# A helical minibinder and a MobA/VirD2-like nuclease domain

Our target is a MobA/VirD2-like nuclease domain-containing protein from unclassified Massilimicrobiota.

Target sequence: MSNLIYKNRQYLNSDALENVVAYALRTDKDDLDNPMQRIIWGGQGIITRTPQTAIDGFNAVKKIYQRNEGNLLHHIIITFRTRHNHKPITNYEGIQIMSNVGFQLLEEGFQNMYFVHNEYDSIHVHFIINSINFMTGKRIADKKYLTHGILSNLYQMTPNLQWDFRIVYKKNNKIDNLYE

Starting binder, 65 residues: LLAFIAAVLFLVSDFRKMAKETGMPTDFDKLDRIRQELERLAGSPNATRSQVEDLFQEYIDLQKQ

Backbone model:
Amino acid sequence: MSNLIYKNRQYLNSDALENVVAYALRTDKDDLDNPMQRIIWGGQGIITRTPQTAIDGFNAVKKIYQRNEGNLLHHIIITFRTRHNHKPITNYEGIQIMSNVGFQLLEEGFQNMYFVHNEYDSIHVHFIINSINFMTGKRIADKKYLTHGILSNLYQMTPNLQWDFRIVYKKNNKIDNLYE
Amino acid sequence: LLAFIAAVLFLVSDFRKMAKETGMPTDFDKLDRIRQELERLAGSPNATRSQVEDLFQEYIDLQKQ
């Protein structure tokens, strides 16, 4: 079962984007990561020469629209899992899928970046999306609308995978912490 | 490539407009040159991602001043 997990956290600190990107680059905190694995990453609407150039691209949008409050980014975890008797998705296939998903978001006005990790039996992607539309300066109004658009693309790109969608809530409201 | 060029054009144009409306000091001639080069690349069959990234970086460096 492949998973799309929306991290329902508020990323409010001025260094939140840098911290999330650093986390995405250092997934060796996960003991399941193979040290021989290489992180493959990309993005849409940003300079991909280094992770810092990508961060600078997100910050350029924030500066134009002077957004100092509210959520700075959306953080989504995508796990690609194939059935035992089928070929696993490679990290190159993962990056190709993510480039297509990211392009759809760019066309809607959202810069994004994706960091692809190999795990033992799966591909694990940190998908980081600017919360601010570069065409309008408005935030994403509905996280369910965002995730439905991503899932629709994933269904089309991966017709042989079964998908589960989860929202992981912060425990600041008890009724919001129902899902994994 | 064209969607990336369009994104950078939006940013440069919106920043220029915001800076003019608020009286923010910036190099408007350089912003206009960056915009003109991006428009030329949008019409060019030989445009490369690296050319767009160079212009985007020039804009980012200017914006940080």

Two binder helices cover the site. Helix 1 lies across a largely hydrophobic surface formed by the target's Ile46, Val61, Ile64, Tyr65, Phe103, Phe134 and Met135. Helix 3 runs from the target's Gly45 to Arg49 loop along a target helix carrying Asp56, Ala60 and Lys63.

Every complex here is a computed model, and every binding outcome is a prediction drawn from it. We compare each step with the reference, the best design so far.

## Along the two contact helices

Step 1 is A3W + F15I + K64R, and computed binding goes down sharply. In the reference, binder Ala3 rests on target Phe103, binder Phe15 covers target Ile64, and binder Lys64 pairs with target Asp56. Tryptophan may crowd the first spot, or isoleucine underfill the second, but the variant has no reliable pose to check.

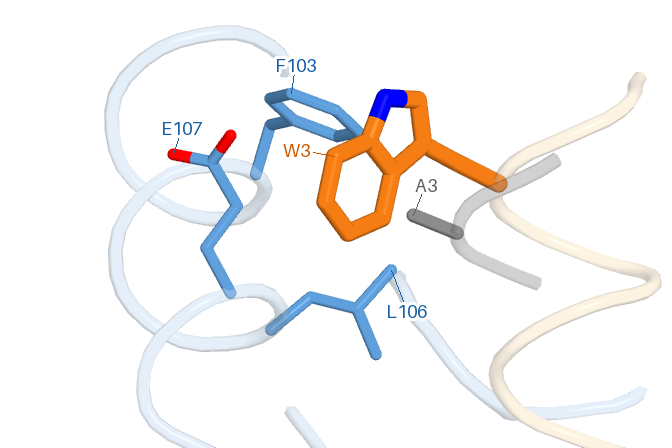
A3W beside target Phe103, Leu106 and Glu107, with the old side chain gray, the new one orange and the target's residues blue. These views use one predicted model apiece and draw its polar contacts as dashes; the discussion ignores those that don't recur across predictions.

Step 2, M18D + E53D + F56Y, is predicted to weaken binding greatly. Binder Met18 only grazes the target, but Glu53 bonds to the target's Thr48 backbone and Arg49, and binder Phe56 lies on target Ile46 and Ile47. Shortening the acid and putting a hydroxyl near those isoleucines could both be costly. Again, the model cannot place the binder with confidence.

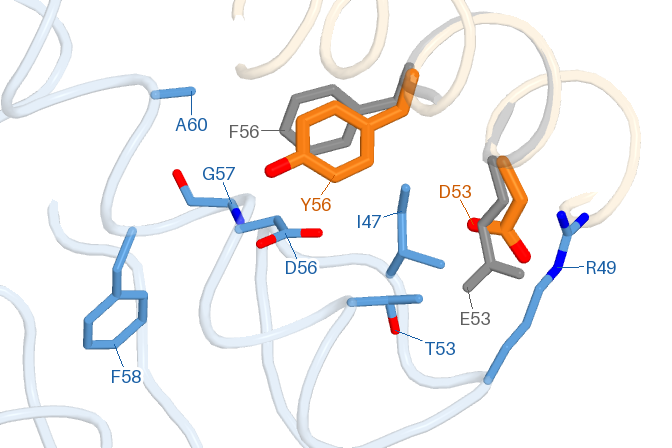
F56Y and E53D near target Ile47, Arg49, Asp56 and Ala60, with the variant laid onto the earlier design's pose.

With step 3, D14I + F56I + K64W, predicted binding is much weaker. The edits remove the groups behind binder Asp14's hydrogen bond to target Tyr65 and binder Lys64's salt bridge, and shrink the side chain on the target's isoleucine pair. No dependable pose emerges to separate these effects.

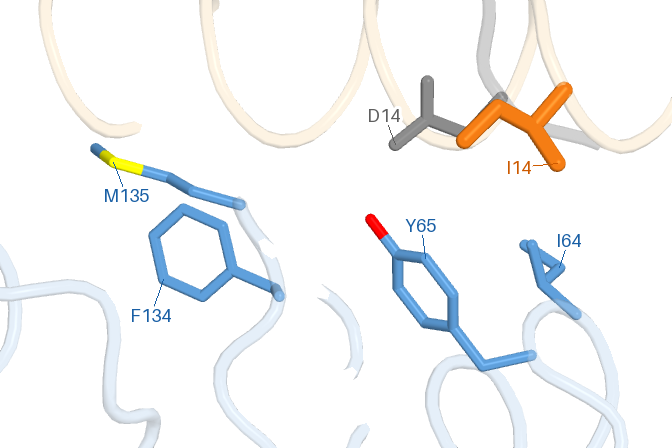
D14I with target Ile64, Tyr65, Phe134 and Met135.

## Helix 1 near Tyr65, and the end of helix 3

Step 4 brings L9I + D14R, and computed binding goes up sharply. Binder position 9 makes no lasting target contact with either side chain. Binder Arg14 gives up aspartate's hydrogen bond and only brushes target Ile64, Tyr65 and Met135, so the contacts do not explain the gain. Removing an acid from this mostly nonpolar patch may help, though neither edit is tested alone. Both carry forward in the new reference.

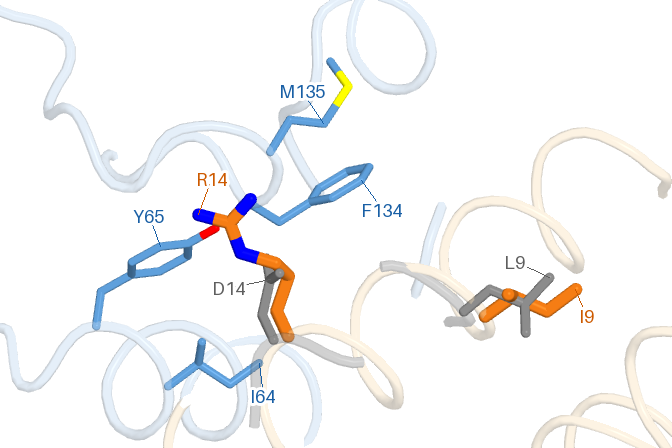
D14R and L9I, shown with target Ile64, Tyr65, Phe134 and Met135.

Step 5, A6K + R14D + Q63E, leaves the design far less likely to bind, by the model. The binder adopts another pose. Its previously free position 6 meets target Ile64, Asp14 lands on target Ile47, and Glu63 leaves target Ala60 and Lys63 for Phe103. Three charged side chains now sit against hydrophobic ones, plausibly a poor arrangement.

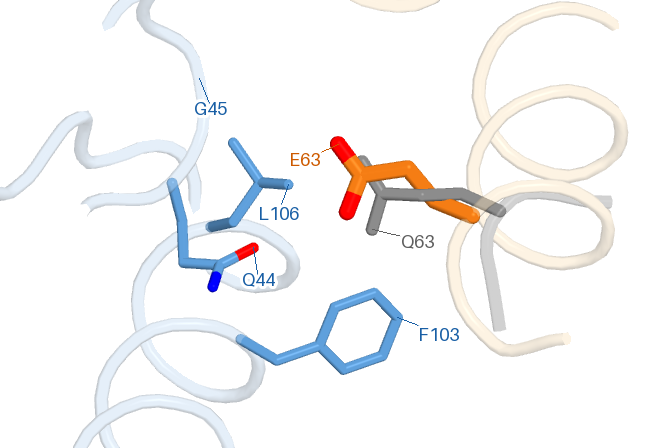
Q63E near target Gln44, Gly45, Phe103 and Leu106, with the old binder laid onto the new pose.

Step 6 is F10I + Q63V, and predicted binding is essentially unchanged. Binder Ile10 covers target Phe134 and Met135 as phenylalanine does. Binder Val63 still rests on target Ala60 and Lys63 and keeps the hydrogen bond to Lys63, which comes from the binder's backbone and needs no glutamine. Binder Arg14 also settles against target Ile64. The reference stays.

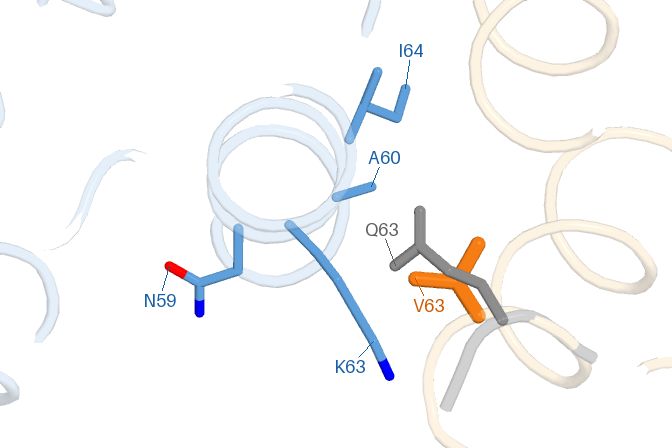
Q63V beside target Asn59, Ala60, Lys63 and Ile64.

## The target loop from Gly45 to Arg49

Step 7, F4Y + S50D + Q63V, is predicted to strengthen binding. Binder Tyr4 keeps the ring on target Gly45 and Ile46 and adds a hydrogen bond to the Ile46 backbone. Binder Asp50 turns serine's hydrogen bond with target Arg49 into a salt bridge, joining binder Glu53 and Asp54 around that charge. Val63 preserves the old contacts.

Elsewhere, binder Phe56 reaches target Gly45 and binder Gln65 bonds through its backbone to target Lys63, while binder Leu11 leaves target Ile64. The new polar contacts are a plausible source of the gain, but no edit is isolated. All three enter the reference.

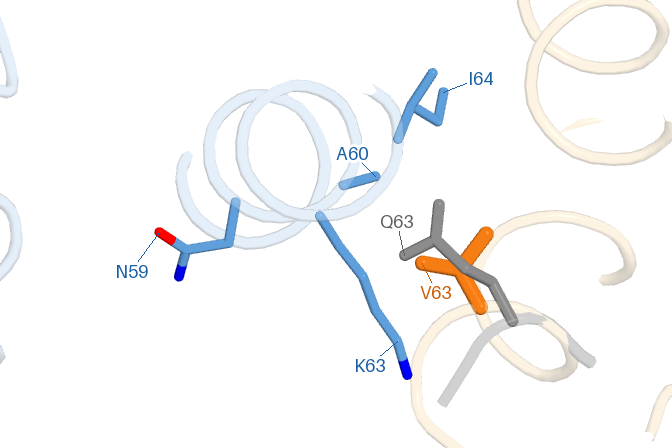
Q63V with target Asn59, Ala60, Lys63 and Ile64 around it.

At step 8, A3M + R49K, computed binding holds about level. Binder Met3 extends beyond target Phe103 to Leu106 and Glu107. Binder Lys49 bonds to target Thr48, where arginine bonds to the target's Ile46 backbone. Extra contact brings no net benefit here, and neither edit is kept.

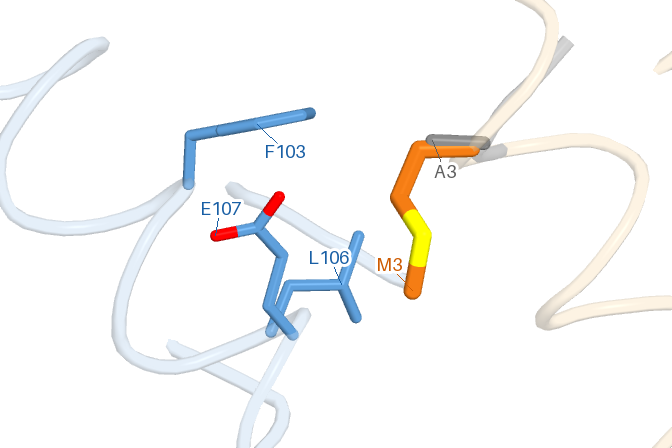
A3M against target Phe103, Leu106 and Glu107.

For step 9, Y4L + R14F + E53D, predicted binding is weaker. Binder Leu4 touches only target Gly45. In the current reference, binder Arg14 hydrogen-bonds to target Tyr65 and the Met135 backbone, whereas phenylalanine merely lies against target Ile64 and Tyr65. Binder Asp53 keeps target Ile47 but loses Thr48 and Arg49, presumably for lack of reach. Some new contacts near the end of helix 3 apparently cannot make up for this.

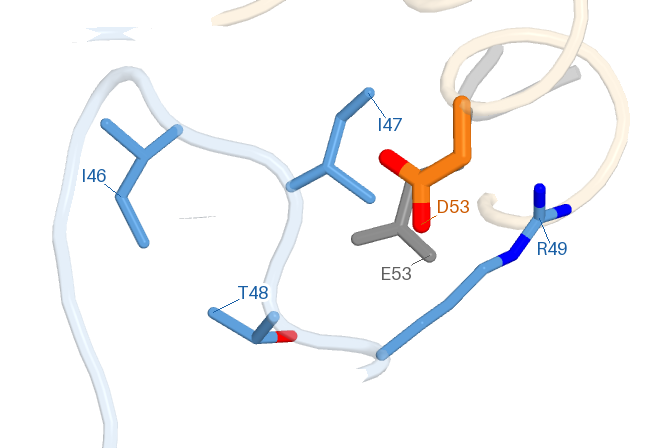
E53D beside target Ile46, Ile47, Thr48 and Arg49.

## The surface around Ile64 and Phe134

Step 10 makes A7L + Q57I + K64Y, and computed binding drops steeply. Binder Leu7 adds target Leu106 to its Phe134 contact, and binder Ile57 adds target Arg49 to Ile47. Binder Tyr64, however, loses the salt bridge to target Asp56 and hardly touches the surface. Binder Leu11 shifts from target Phe134 to Ile64, and binder Met18 and Met24 lose their contacts. Added bulk at position 7 may displace the helix, or the missing charge may matter more.

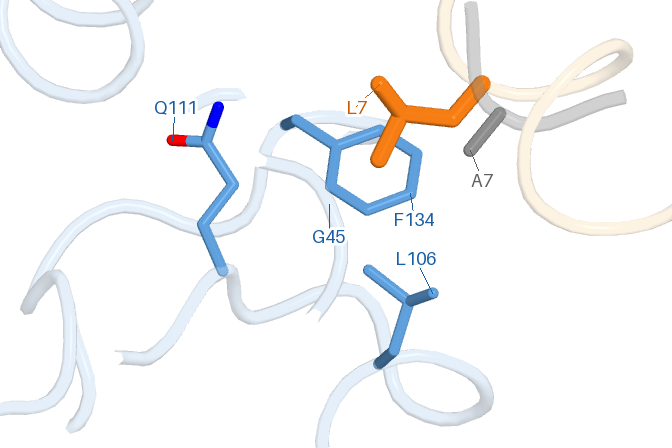
A7L among target Gly45, Leu106, Gln111 and Phe134.

Step 11, R14V + F56I, is predicted to weaken binding. Binder Val14 touches target Ile64 and Tyr65 but cannot make arginine's hydrogen bonds. Binder Ile56 reaches only target Ile47, where the ring also spans Gly45 and Ile46. Binder Tyr4 and Arg49 both lose their bonds to the target's Ile46 backbone, with Tyr4 switching to Ile47. Shorter side chains seem to loosen both patches.

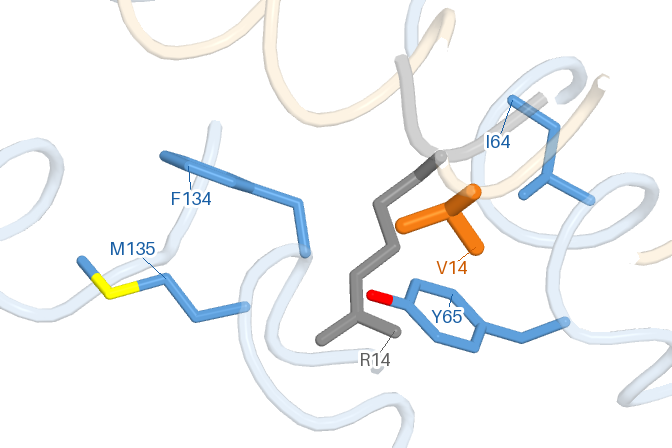
R14V near target Ile64, Tyr65, Phe134 and Met135.

After step 12, L11K + R14L + F15W, the design is much less likely to bind, by the model. Binder Leu11 and Phe15 cover target Phe134 and Ile64 in the reference. The variant puts a charge and a larger ring on that hydrophobic face and removes Arg14's hydrogen-bond donors. Any of these could hurt, and the pose is too uncertain to say which.

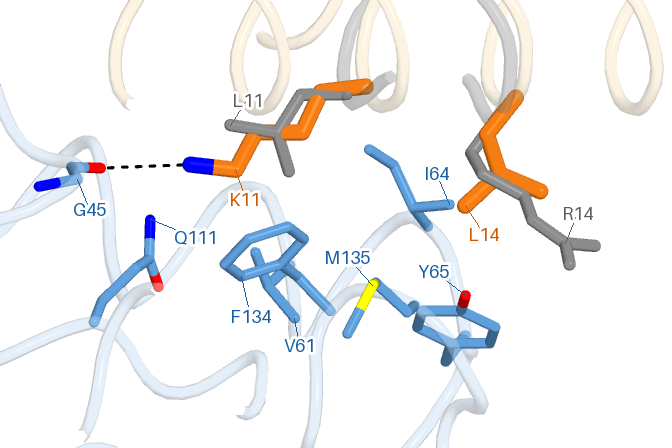
L11K and R14L with target Val61, Ile64, Tyr65, Phe134 and Met135.

Step 13 is Y4F + R14E, and predicted binding is far weaker. Binder Phe4 still covers target Gly45 and Ile46, minus the hydrogen bond, and binder Phe56 loses Gly45. Binder Glu14 just skims target Ile64 and Tyr65. Since Phe4 serves well in the step 4 design, suspicion falls mainly on the acid, which cannot donate a hydrogen bond to a backbone carbonyl.

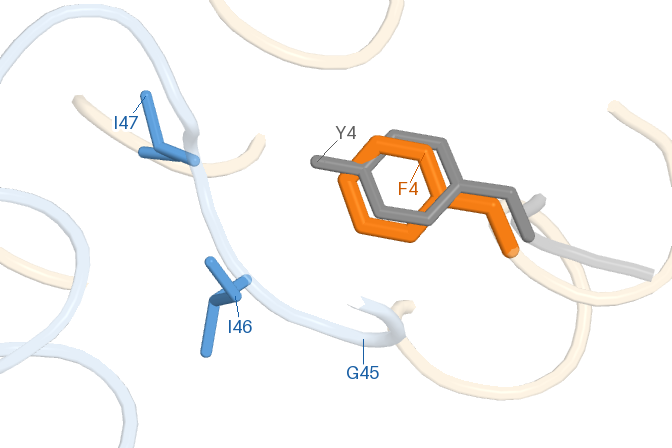
Y4F against target Gly45, Ile46 and Ile47.

## The charges along helix 3

Step 14, M24E + D54W + V63K, sends computed binding far down, and the pose changes. Binder Glu24 loses methionine's contact with target Lys63, and binder Trp54 loses the salt bridge to target Arg49, neither finding a steady partner. Binder Lys63 ends up on target Phe103. Repulsion from the target's own Lys63 may contribute to that move.

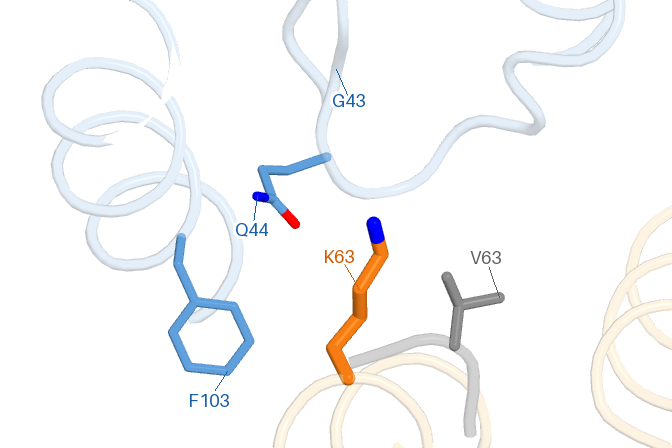
V63K near target Gly43, Gln44 and Phe103, with the old binder laid onto the new pose.

Step 15, M18Q + E53Q + K64R, is predicted to weaken binding severely. Binder Gln18 stays on target Ile64 and adds a hydrogen bond to its backbone, and binder Arg64 retains the salt bridge to target Asp56, with less packing. Binder Gln53 keeps its bonds to target Thr48 but cannot form the salt bridge with target Arg49. That lost charge is a likely contributor, although binder Met24 and Arg49 also lose their contacts.

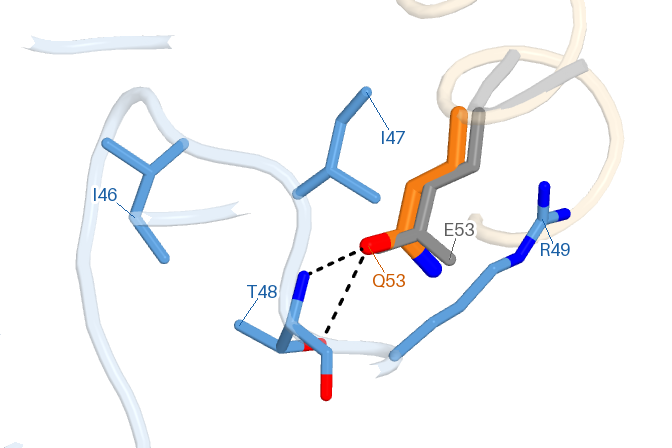
E53Q beside target Ile46, Ile47, Thr48 and Arg49.

## What this target wants

The best design comes from step 7 and carries F4Y + L9I + D14R + S50D + Q63V. Its modeled interface is confident, and its predicted binding is far stronger than the starting binder's.

Final sequence: LLAYIAAVIFLVSRFRKMAKETGMPTDFDKLDRIRQELERLAGSPNATRDQVEDLFQEYIDLVKQ

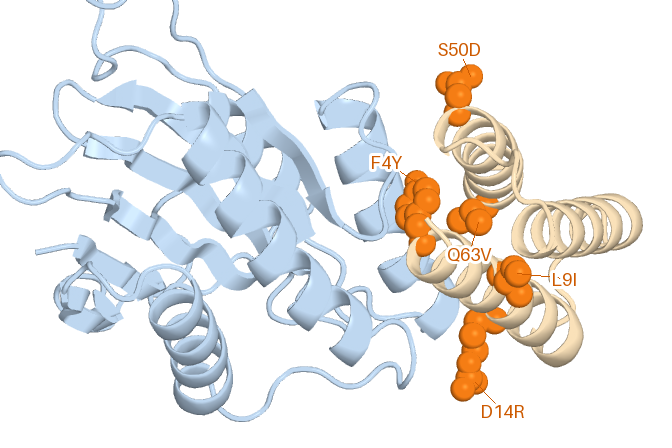
The whole final complex, with the target pale blue, the binder pale orange and the side chains that differ from the start as orange spheres.

Because the edits come in groups, preferences at single positions remain inferences. On helix 1, the predictions favor a hydrophobic face of binder Ala7, Phe10, Leu11, Phe15 and Met18 over target Ile64, Phe134 and Met135. At its edge they favor binder Arg14, which can donate hydrogen bonds near target Tyr65. Every variant replacing it with an acidic or nonpolar residue fares worse.

At the target's Gly45 to Arg49 loop, they favor rings, binder Tyr4 and Phe56, with binder acids at 50, 53 and 54 around target Arg49. Position 53 appears to need both glutamate's length and its charge. Farther along, they favor an uncharged binder residue at 63 and binder Lys64 opposite target Asp56.

There seems to be latitude for methionine at binder position 3, isoleucine at 10 and lysine at 49. The predictions argue against charge or extra bulk in the middle of the hydrophobic face, and against trading salt bridges and hydrogen bonds for more nonpolar contact.